Side-chain replacements in a nanobody against a RelE/ParE family toxin

A methionine projects from a helix at the heart of the binding site, offering a flexible, nonpolar side chain among both polar and hydrophobic neighbours. It belongs to the target, a RelE/ParE family toxin of a type II toxin-antitoxin system from Acidobacteriota.

Target sequence: MRRIVFSAEAKSDIRAIPQHIAMNILAAIHRFAEHGIGDVKELRGEAGEKRLRVGDYRVRFTEEHPQTLHIHTVRNRKDAYR

Starting nanobody (VHH): EVQLVESGGGLVQPGGSLRLSCAASGVTSGDNYMGWFRQAPGKGREFVATHYLSRSDGRTNYADSVKGRFTISRDNAGNSVYLQMNSLRAEDTAVYYCLFFRFINEDTLEFRIYWGQGTQVTVSS

The two are predicted to dock like this:
């Protein structure tokens, strides 16, 4: 299973989300890290950033070395249009 | 190591009731949650209910689709949770998974998730 590391911003994002939604998101990240399962899209750009979709939320992350997921932000997709 | 055992699934008619049980073993003290997710055929796993197990805060949460019909509760002496499911509908048909969620370090959001094997609930006339 890949290691999951959260940025300071991602931690702040998660703490602001209602508990049951946050737990659903964390469970989805865990399933992706463990099994490669999830609705993942590669984002435009040179950084290799990807986005895991969990309901109305988007988890932006990178895969650093084969064994680490670095979680950058967790945002409601409606906020991404603003 | 944390191990989870679900029980109580089965076949029931619409409007009926079932009670699911989940027992956790290998649990250490800490900031722990237990709860239920479900997965209907051809669909993703969805949240149903959670119970915070801390002595200072026994908060529960429910998915909107089950509020008023399902009740999560816990065993005061142990690490078991129960899901009382009333007024069951065909759309409640799914495999129900017990979940144990533990924060190892809240400052870094280091956590562990453990899933049960699942118990089938079928609501059919």
């Amino acid at each position: 299973m890949r290691r999951i590391v959260f940025s300071a911003e991602a931690k702040s994002d998660i703490r602001a989300i209602p508990q049951h939604i946050a737990m659903n998101i964390l469970a989805a990240i865990h399933r992706f890290a463990e099994h490669g399962i999830g609705d993942v899209k590669e984002l435009r750009g040179e950084a290799g950033e990807k986005r895991l979709r969990v309901g109305d939320y988007r988890v932006r992350f990178t895969e650093e070395h084969p064994q680490t997921l670095h979680i950058h932000t967790v945002r409601n997709r409606k906020d991404a249009y603003r | 190591e944390v191990q989870l055992v679900e029980s109580g699934g089965g076949l029931v008619q619409p409007g009926g009731s079932l009670r699911l049980s989940c027992a956790a073993s290998g649990v250490t003290s800490g900031d722990n949650y237990m709860g239920w997710f479900r997965q209907a055929p051809g669909k993703g796993r969805e949240f149903v209910a959670t119970h915070y197990l801390s002595r200072s805060d026994g908060r529960t949460n429910y998915a909107d689709s089950v509020k008023g019909r399902f009740t999560i509760s816990r065993d005061n002496a142990g690490n078991s949770v129960y899901l009382q499911m009333n007024s069951l509908r065909a759309e409640d048909t799914a495999v129900y998974y017990c979940l144990f969620f533990r924060f190892i370090n809240e400052d870094t959001l280091e956590f562990r998730i453990y899933w049960g094997q699942g118990t089938q609930v079928t609501v059919s006339s």

Residues are numbered sequentially along each chain, not by an antibody scheme. At the start, binder Tyr33, Thr50 and Phe101 surround target Met23, while the CDR3 loop extends toward target Phe6, Leu26 and His30. Each step is compared with the reference, the best design up to that point. All structures and binding effects are computed rather than measured, and may be mistaken.

Step 1. With Y33W and S56T, engagement with the target is predicted to remain steady. In CDR1, tryptophan rests against target Gln19 and Met23 just as tyrosine does, so the larger ring finds no new partner. Position 56 in CDR2 makes no lasting contact in either form. Neither replacement is kept.

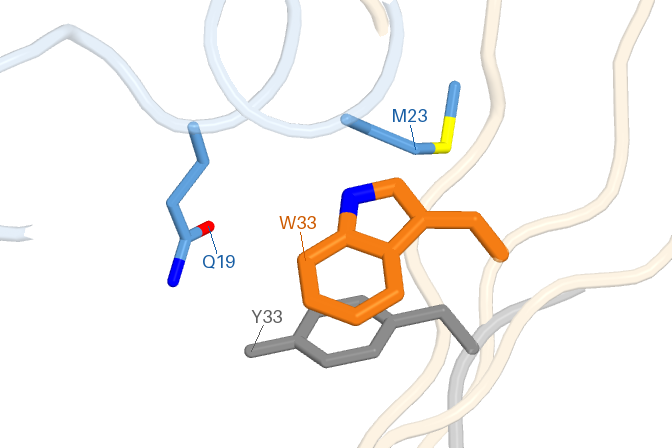
Y33W beside target Gln19 and Met23, with the old side chain in gray, the new one in orange and target residues in blue. In every panel, a dashed line is a polar contact in that particular model; the text follows the consensus of the predictions, so the two can differ.

Step 2. The R59L variant shows poorer predicted binding. Arg59 in CDR2 has no stable contact with the target, and the leucine variant cannot be placed reliably, so contacts do not explain the cost of removing this charge. Arginine stays.

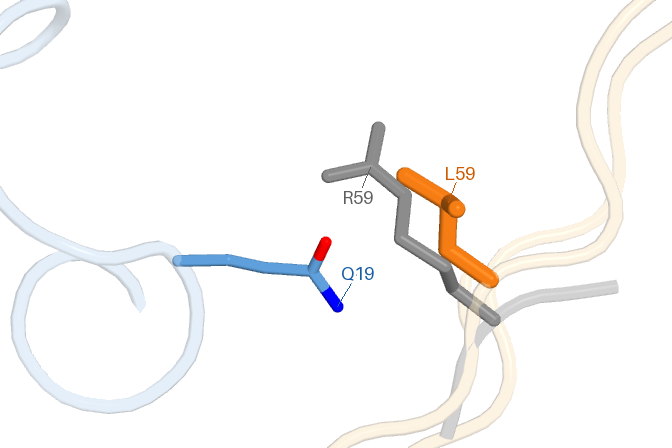
R59L with target Gln19.

Step 3. The computed verdict on Y33R with F111W is reduced binding. In the reference, binder Tyr33 covers target Gln19 and Met23, and Phe111 in CDR3 nestles among target Phe6, Leu26 and His30. The variant has no dependable binding geometry and is dropped. A charge beside the methionine or an oversized ring at position 111 could be responsible.

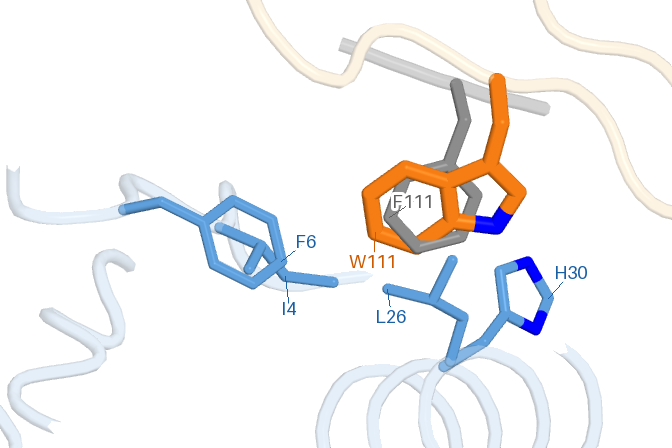
F111W with target Ile4, Phe6, Leu26 and His30.

Step 4. For E106L with T108V, the predicted binding outlook is negative. In CDR3, Glu106 forms a backbone hydrogen bond with target Arg15, and Thr108 only grazes target Phe6 and Lys11. With both made nonpolar, the binder's placement is uncertain. Polar residues may better suit this positively charged patch, and both originals remain.

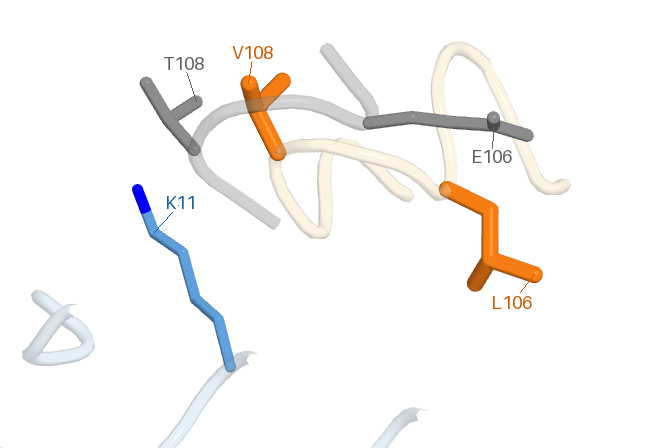
E106L and T108V with target Lys11.

Step 5. The variant carrying D31T and G58S has higher predicted affinity than the reference. One replacement removes a negative charge from CDR1, and the other exchanges a flexible glycine in CDR2 for serine. Neither position holds a steady target contact before or after, so the gain is unexplained and cannot be assigned to either. Both enter the reference.

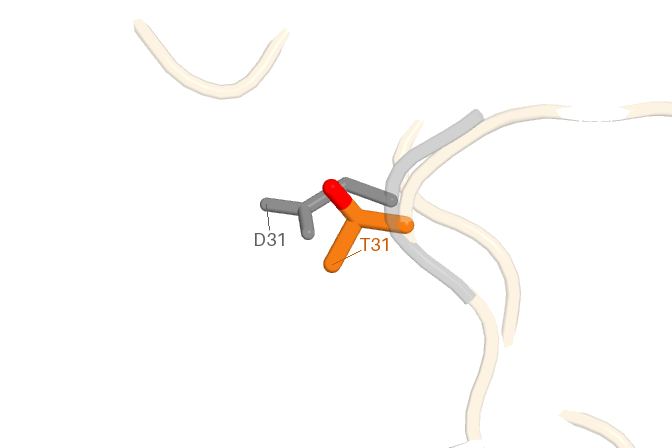
D31T, with no target residue near enough to be drawn.

Step 6. Swap in Y33T and the design is expected to bind much like the reference. Binder Tyr33, which in the new reference also hydrogen-bonds to target Gln19, gives way to a short side chain that reaches only target Met23. Binder Leu99 gains contact with that methionine, perhaps offsetting the loss. The replacement is not retained.

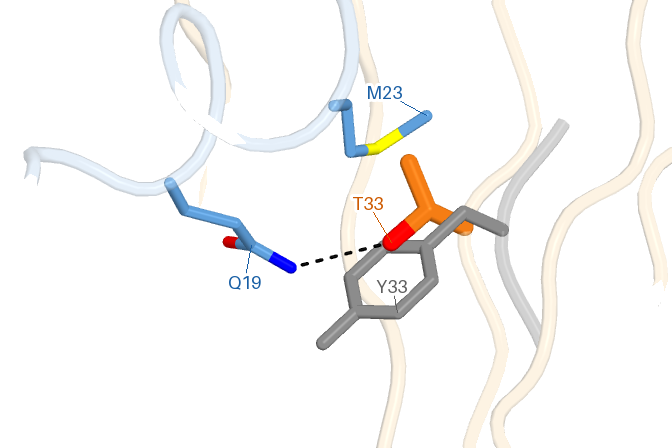
Y33T with target Gln19 and Met23.

Step 7. With D107N and F111L, predicted engagement fades sharply. In the reference, binder Asp107 makes a backbone hydrogen bond with target Arg15, and binder Phe111 lies against target Ile4, Phe6, Leu26 and His30. No trustworthy complex emerges for the variant, which is discarded. Leucine may fill this largely hydrophobic patch less well than a flat ring, although the lost negative charge could also matter.

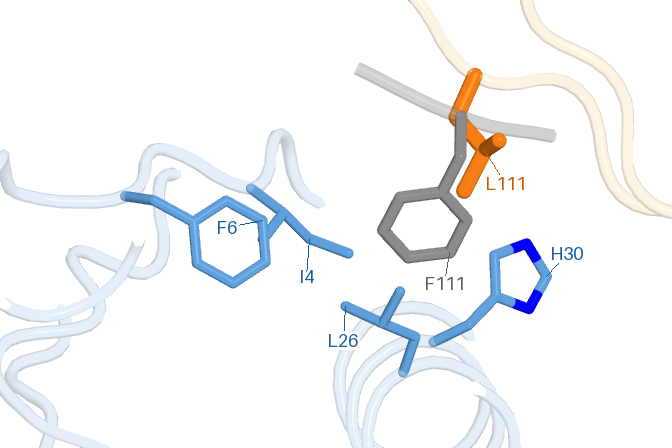
F111L, with the variant laid onto the earlier design's pose, beside target Ile4, Phe6, Leu26 and His30.

Step 8. The variant with F101W and E106I shows far poorer predicted binding. Binder Phe101 sits against target Met23 and Leu26, while binder Glu106 has its backbone bond to target Arg15. The variant's orientation is unresolved. Tryptophan may crowd the helix, or isoleucine may suit the basic patch poorly. The reference stands.

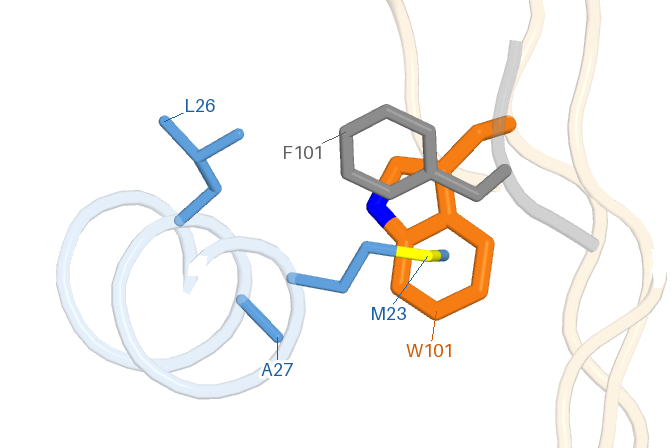
F101W with target Met23, Leu26 and Ala27.

Step 9. The computed verdict on L109W is essentially unchanged binding. In CDR3, tryptophan keeps leucine's contacts with target Phe6, Lys11 and Ile14 and adds Arg15. Elsewhere, binder Phe47 gains contacts with target Met23 and Asn24, and binder Asn61 trades target His20 for a hydrogen bond to Gln19. Binder Tyr33 and Phe103, however, stop packing against target Gln19 and Leu26, respectively. Gains and losses appear to cancel, and leucine stays.

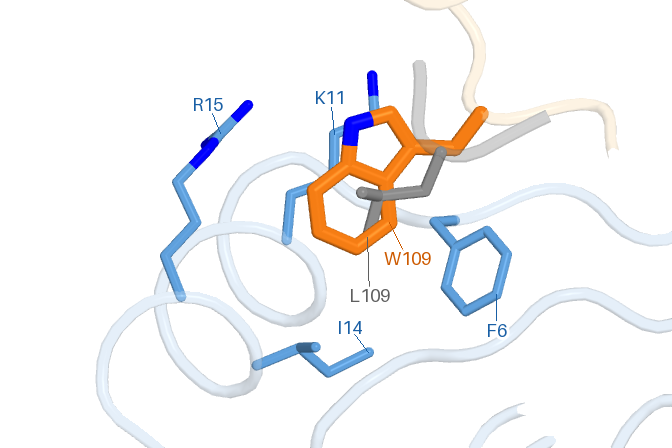
L109W with target Phe6, Lys11, Ile14 and Arg15.

Step 10. For Y33I with F103V, the predicted binding outlook is unfavourable. Isoleucine still touches target Met23 but gives up the hydrogen bond and packing with Gln19. In CDR3, valine loses phenylalanine's contact with target Leu26, and binder Asn61 also parts from target His20. Shrinking both aromatic residues plausibly leaves the helix less well covered, and the pair is dropped.

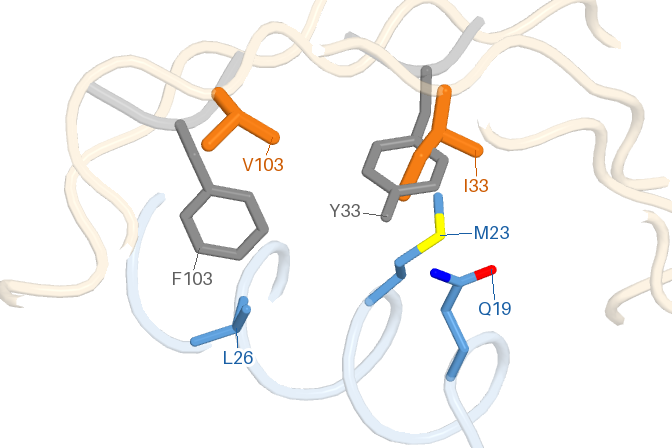
Y33I and F103V with target Gln19, Met23 and Leu26.

Step 11. The variant carrying R59N and F111K has far lower predicted affinity. Binder Arg59 merely brushes target Gln19, whereas binder Phe111 occupies the patch around target Ile4, Phe6 and Leu26. The variant cannot be positioned with confidence and is set aside. Burying a lysine there would probably be costly, but step 2 suggests that losing Arg59 may contribute.

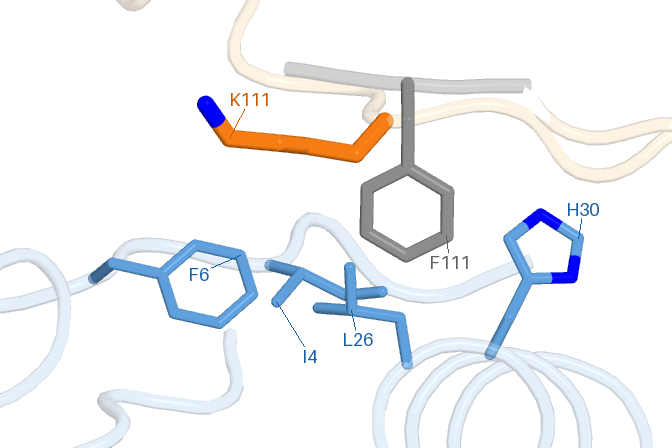
F111K with target Ile4, Phe6, Leu26 and His30.

Step 12. Swap in Y33W and L53I and the design ends up a stronger predicted binder. Tryptophan lies against target Gln19 and Met23 without tyrosine's hydrogen bond, and position 53 in CDR2 has no persistent contact either way. The contacts offer no clear explanation. Since Y33W with S56T is neutral in step 1, Ile53 or the altered background may matter. Both replacements are carried forward.

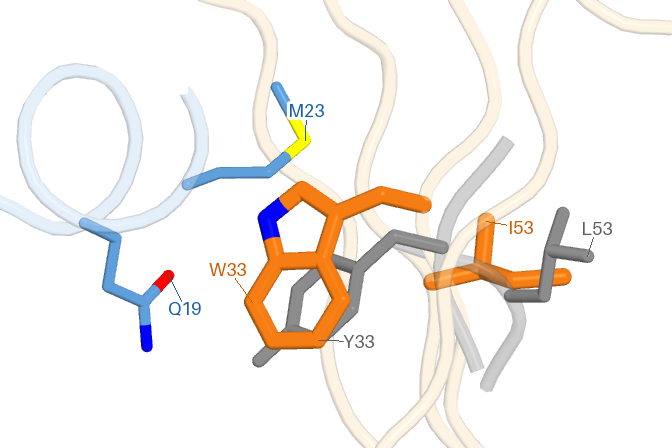
Y33W and L53I with target Gln19 and Met23.

Step 13. With Y52F, engagement is predicted to fade. Either ring at this CDR2 position makes only glancing contact with target Gln19. The hydroxyl group is the sole chemical difference, so it appears useful, although no target contact shows why. Tyrosine is retained.

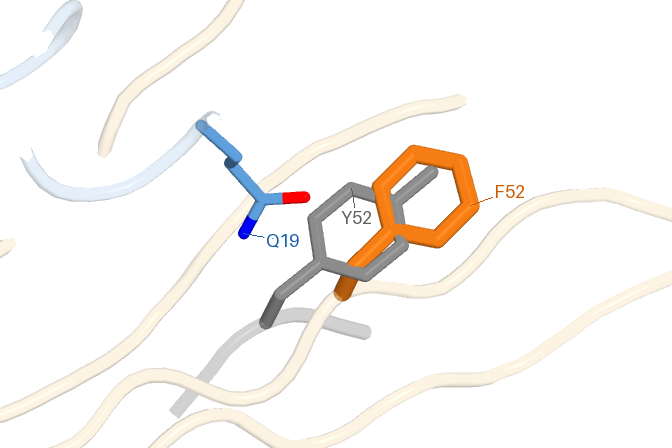
Y52F with target Gln19.

Step 14. The F101P variant shows better predicted binding. Proline keeps contact with target Met23 but leaves Leu26. Binder Trp33 now reaches target Ala22 and Leu26, framework Phe37 reaches target Ala27, and binder Arg45 no longer lies near the like charge of target Arg31. Binder Phe103 loses target Leu26, and binder Glu106 its bond to target Arg15. A compact residue that restricts the backbone may reshape CDR3 and let the helix settle closer. This variant becomes the reference.

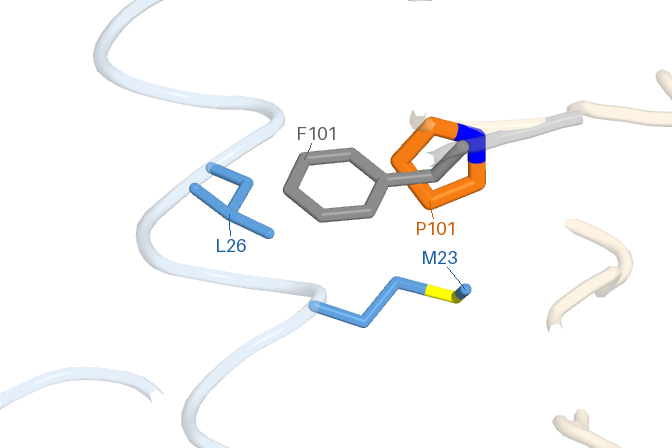
F101P, with the old binder laid onto the new pose, beside target Met23 and Leu26.

Step 15. The computed verdict on L109F with E110Q is greatly reduced binding. In the current reference, binder Leu109 pairs its backbone with target Phe6 and touches Phe6, Ala8 and Lys11, while binder Glu110 forms a salt bridge with target Arg3. The variant yields no reliable arrangement. Neutral glutamine cannot preserve the charge pairing, and phenylalanine may disturb the fit along the strand. Neither is kept.

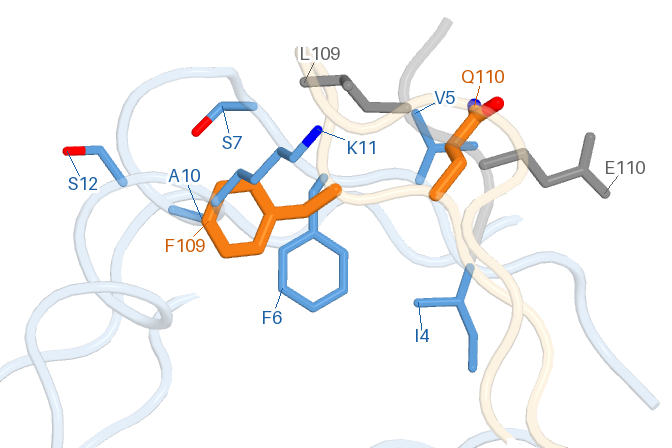
L109F and E110Q, with the variant laid onto the earlier design's pose, beside target Ile4, Val5, Phe6, Ser7, Ala10, Lys11 and Ser12.

Step 16. For Y52P with L109R, the predicted binding outlook is negative. Binder Tyr52 now rests on target Gln19, a contact that proline loses. Arginine preserves leucine's contacts, adding target Ser7 and a further hydrogen bond to the backbone of target Phe6. The missing tyrosine, or a positive charge near target Lys11, may outweigh these additions. The reference is unchanged.

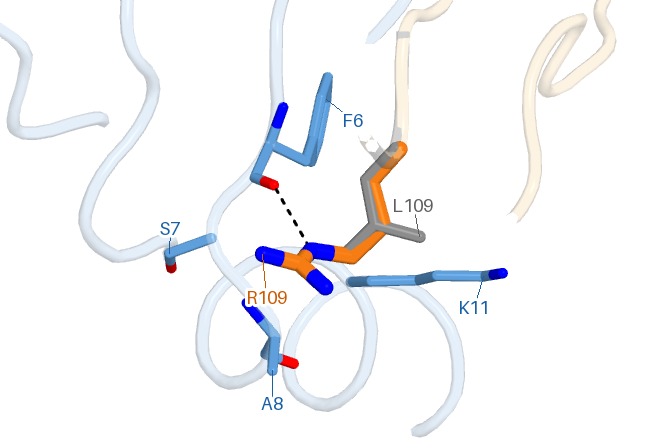
L109R with target Phe6, Ser7, Ala8 and Lys11.

Step 17. The variant carrying Y52H and F111E has much lower predicted affinity. In the reference, binder Tyr52 touches target Gln19, and binder Phe111 pairs its backbone with target Ile4 while contacting Ile4, Phe6 and Leu26. The variant's binding mode is uncertain, and it is discarded. A carboxylate probably suits those nonpolar neighbours poorly, though replacing the tyrosine may add to the loss.

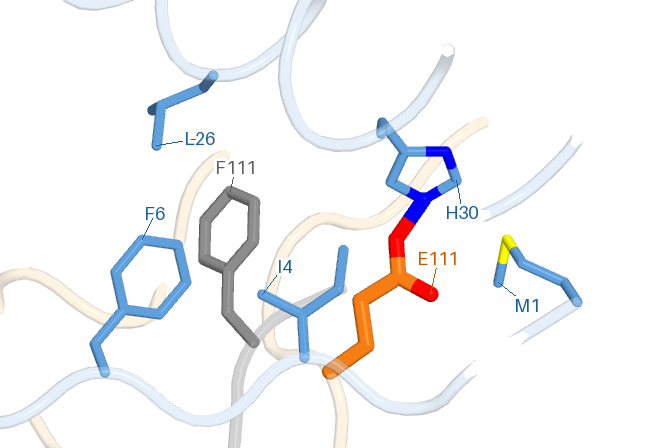
F111E with target Met1, Ile4, Phe6, Leu26 and His30.

Step 18. Swap in F103Y and T108Y and the design is expected to be a far weaker binder. Binder Phe103 now leans on target Phe6 and Lys11, and binder Thr108 skims target Val5 and Phe6. Without a credible placement for the variant, a poorly accommodated hydroxyl at position 103 cannot be distinguished from excess bulk at 108. Neither replacement is adopted.

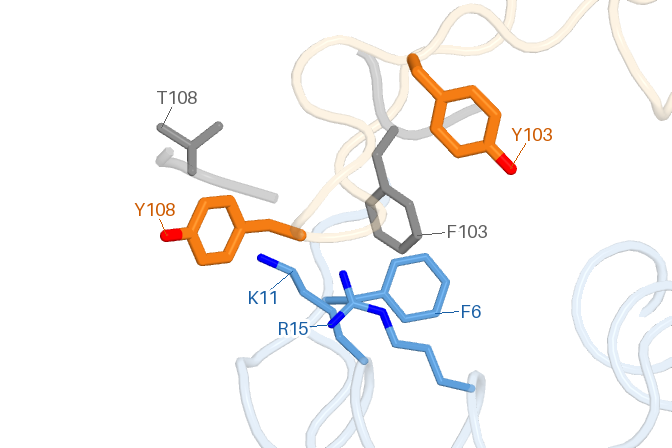
F103Y and T108Y with target Phe6, Lys11 and Arg15.

The best design overall is that of step 14. It carries D31T, Y33W, L53I, G58S and F101P, has a confidently modelled interface, and is predicted to bind far better than the starting nanobody.

Final sequence: EVQLVESGGGLVQPGGSLRLSCAASGVTSGTNWMGWFRQAPGKGREFVATHYISRSDSRTNYADSVKGRFTISRDNAGNSVYLQMNSLRAEDTAVYYCLFPRFINEDTLEFRIYWGQGTQVTVSS

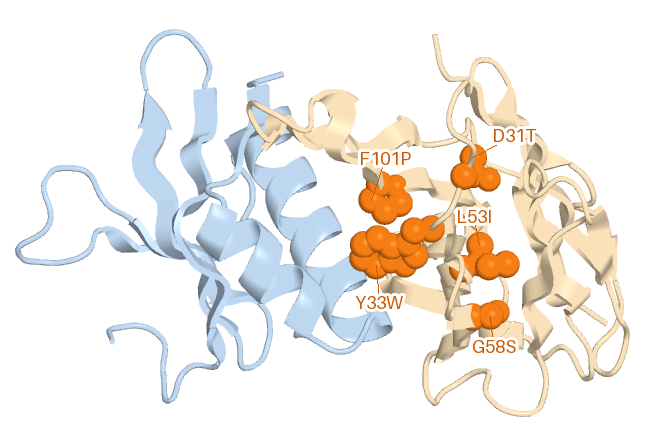
The whole final complex, with the target in pale blue, the binder in pale orange and side chains that differ from the start as orange spheres.

The predictions favour a binder that encloses target Met23 in hydrophobic side chains, here Trp33, Phe37, Phe47, Leu99 and Pro101. Proline at 101 is the only replacement shown to help by itself. Position 33 tolerates both tyrosine and threonine, but in the final model tryptophan spans the helix from target Gln19, with which it forms a hydrogen bond, to Leu26. Tyrosine is preferred at binder position 52, also beside target Gln19.

Along the target's strand, the favoured CDR3 pairs the backbones of Leu109 and Phe111 with target Phe6 and Ile4, and sets the phenyl rings of Phe103 and Phe111 against target Phe6. Its acidic Glu106 and Glu110 form salt bridges with target Lys11 and Arg3. The predictions argue against Y52F and R59L, each tested alone. On the less direct evidence of paired replacements, they also discourage enlarging position 101, removing the CDR3 acids, and exchanging Phe111, particularly for a charged or smaller side chain.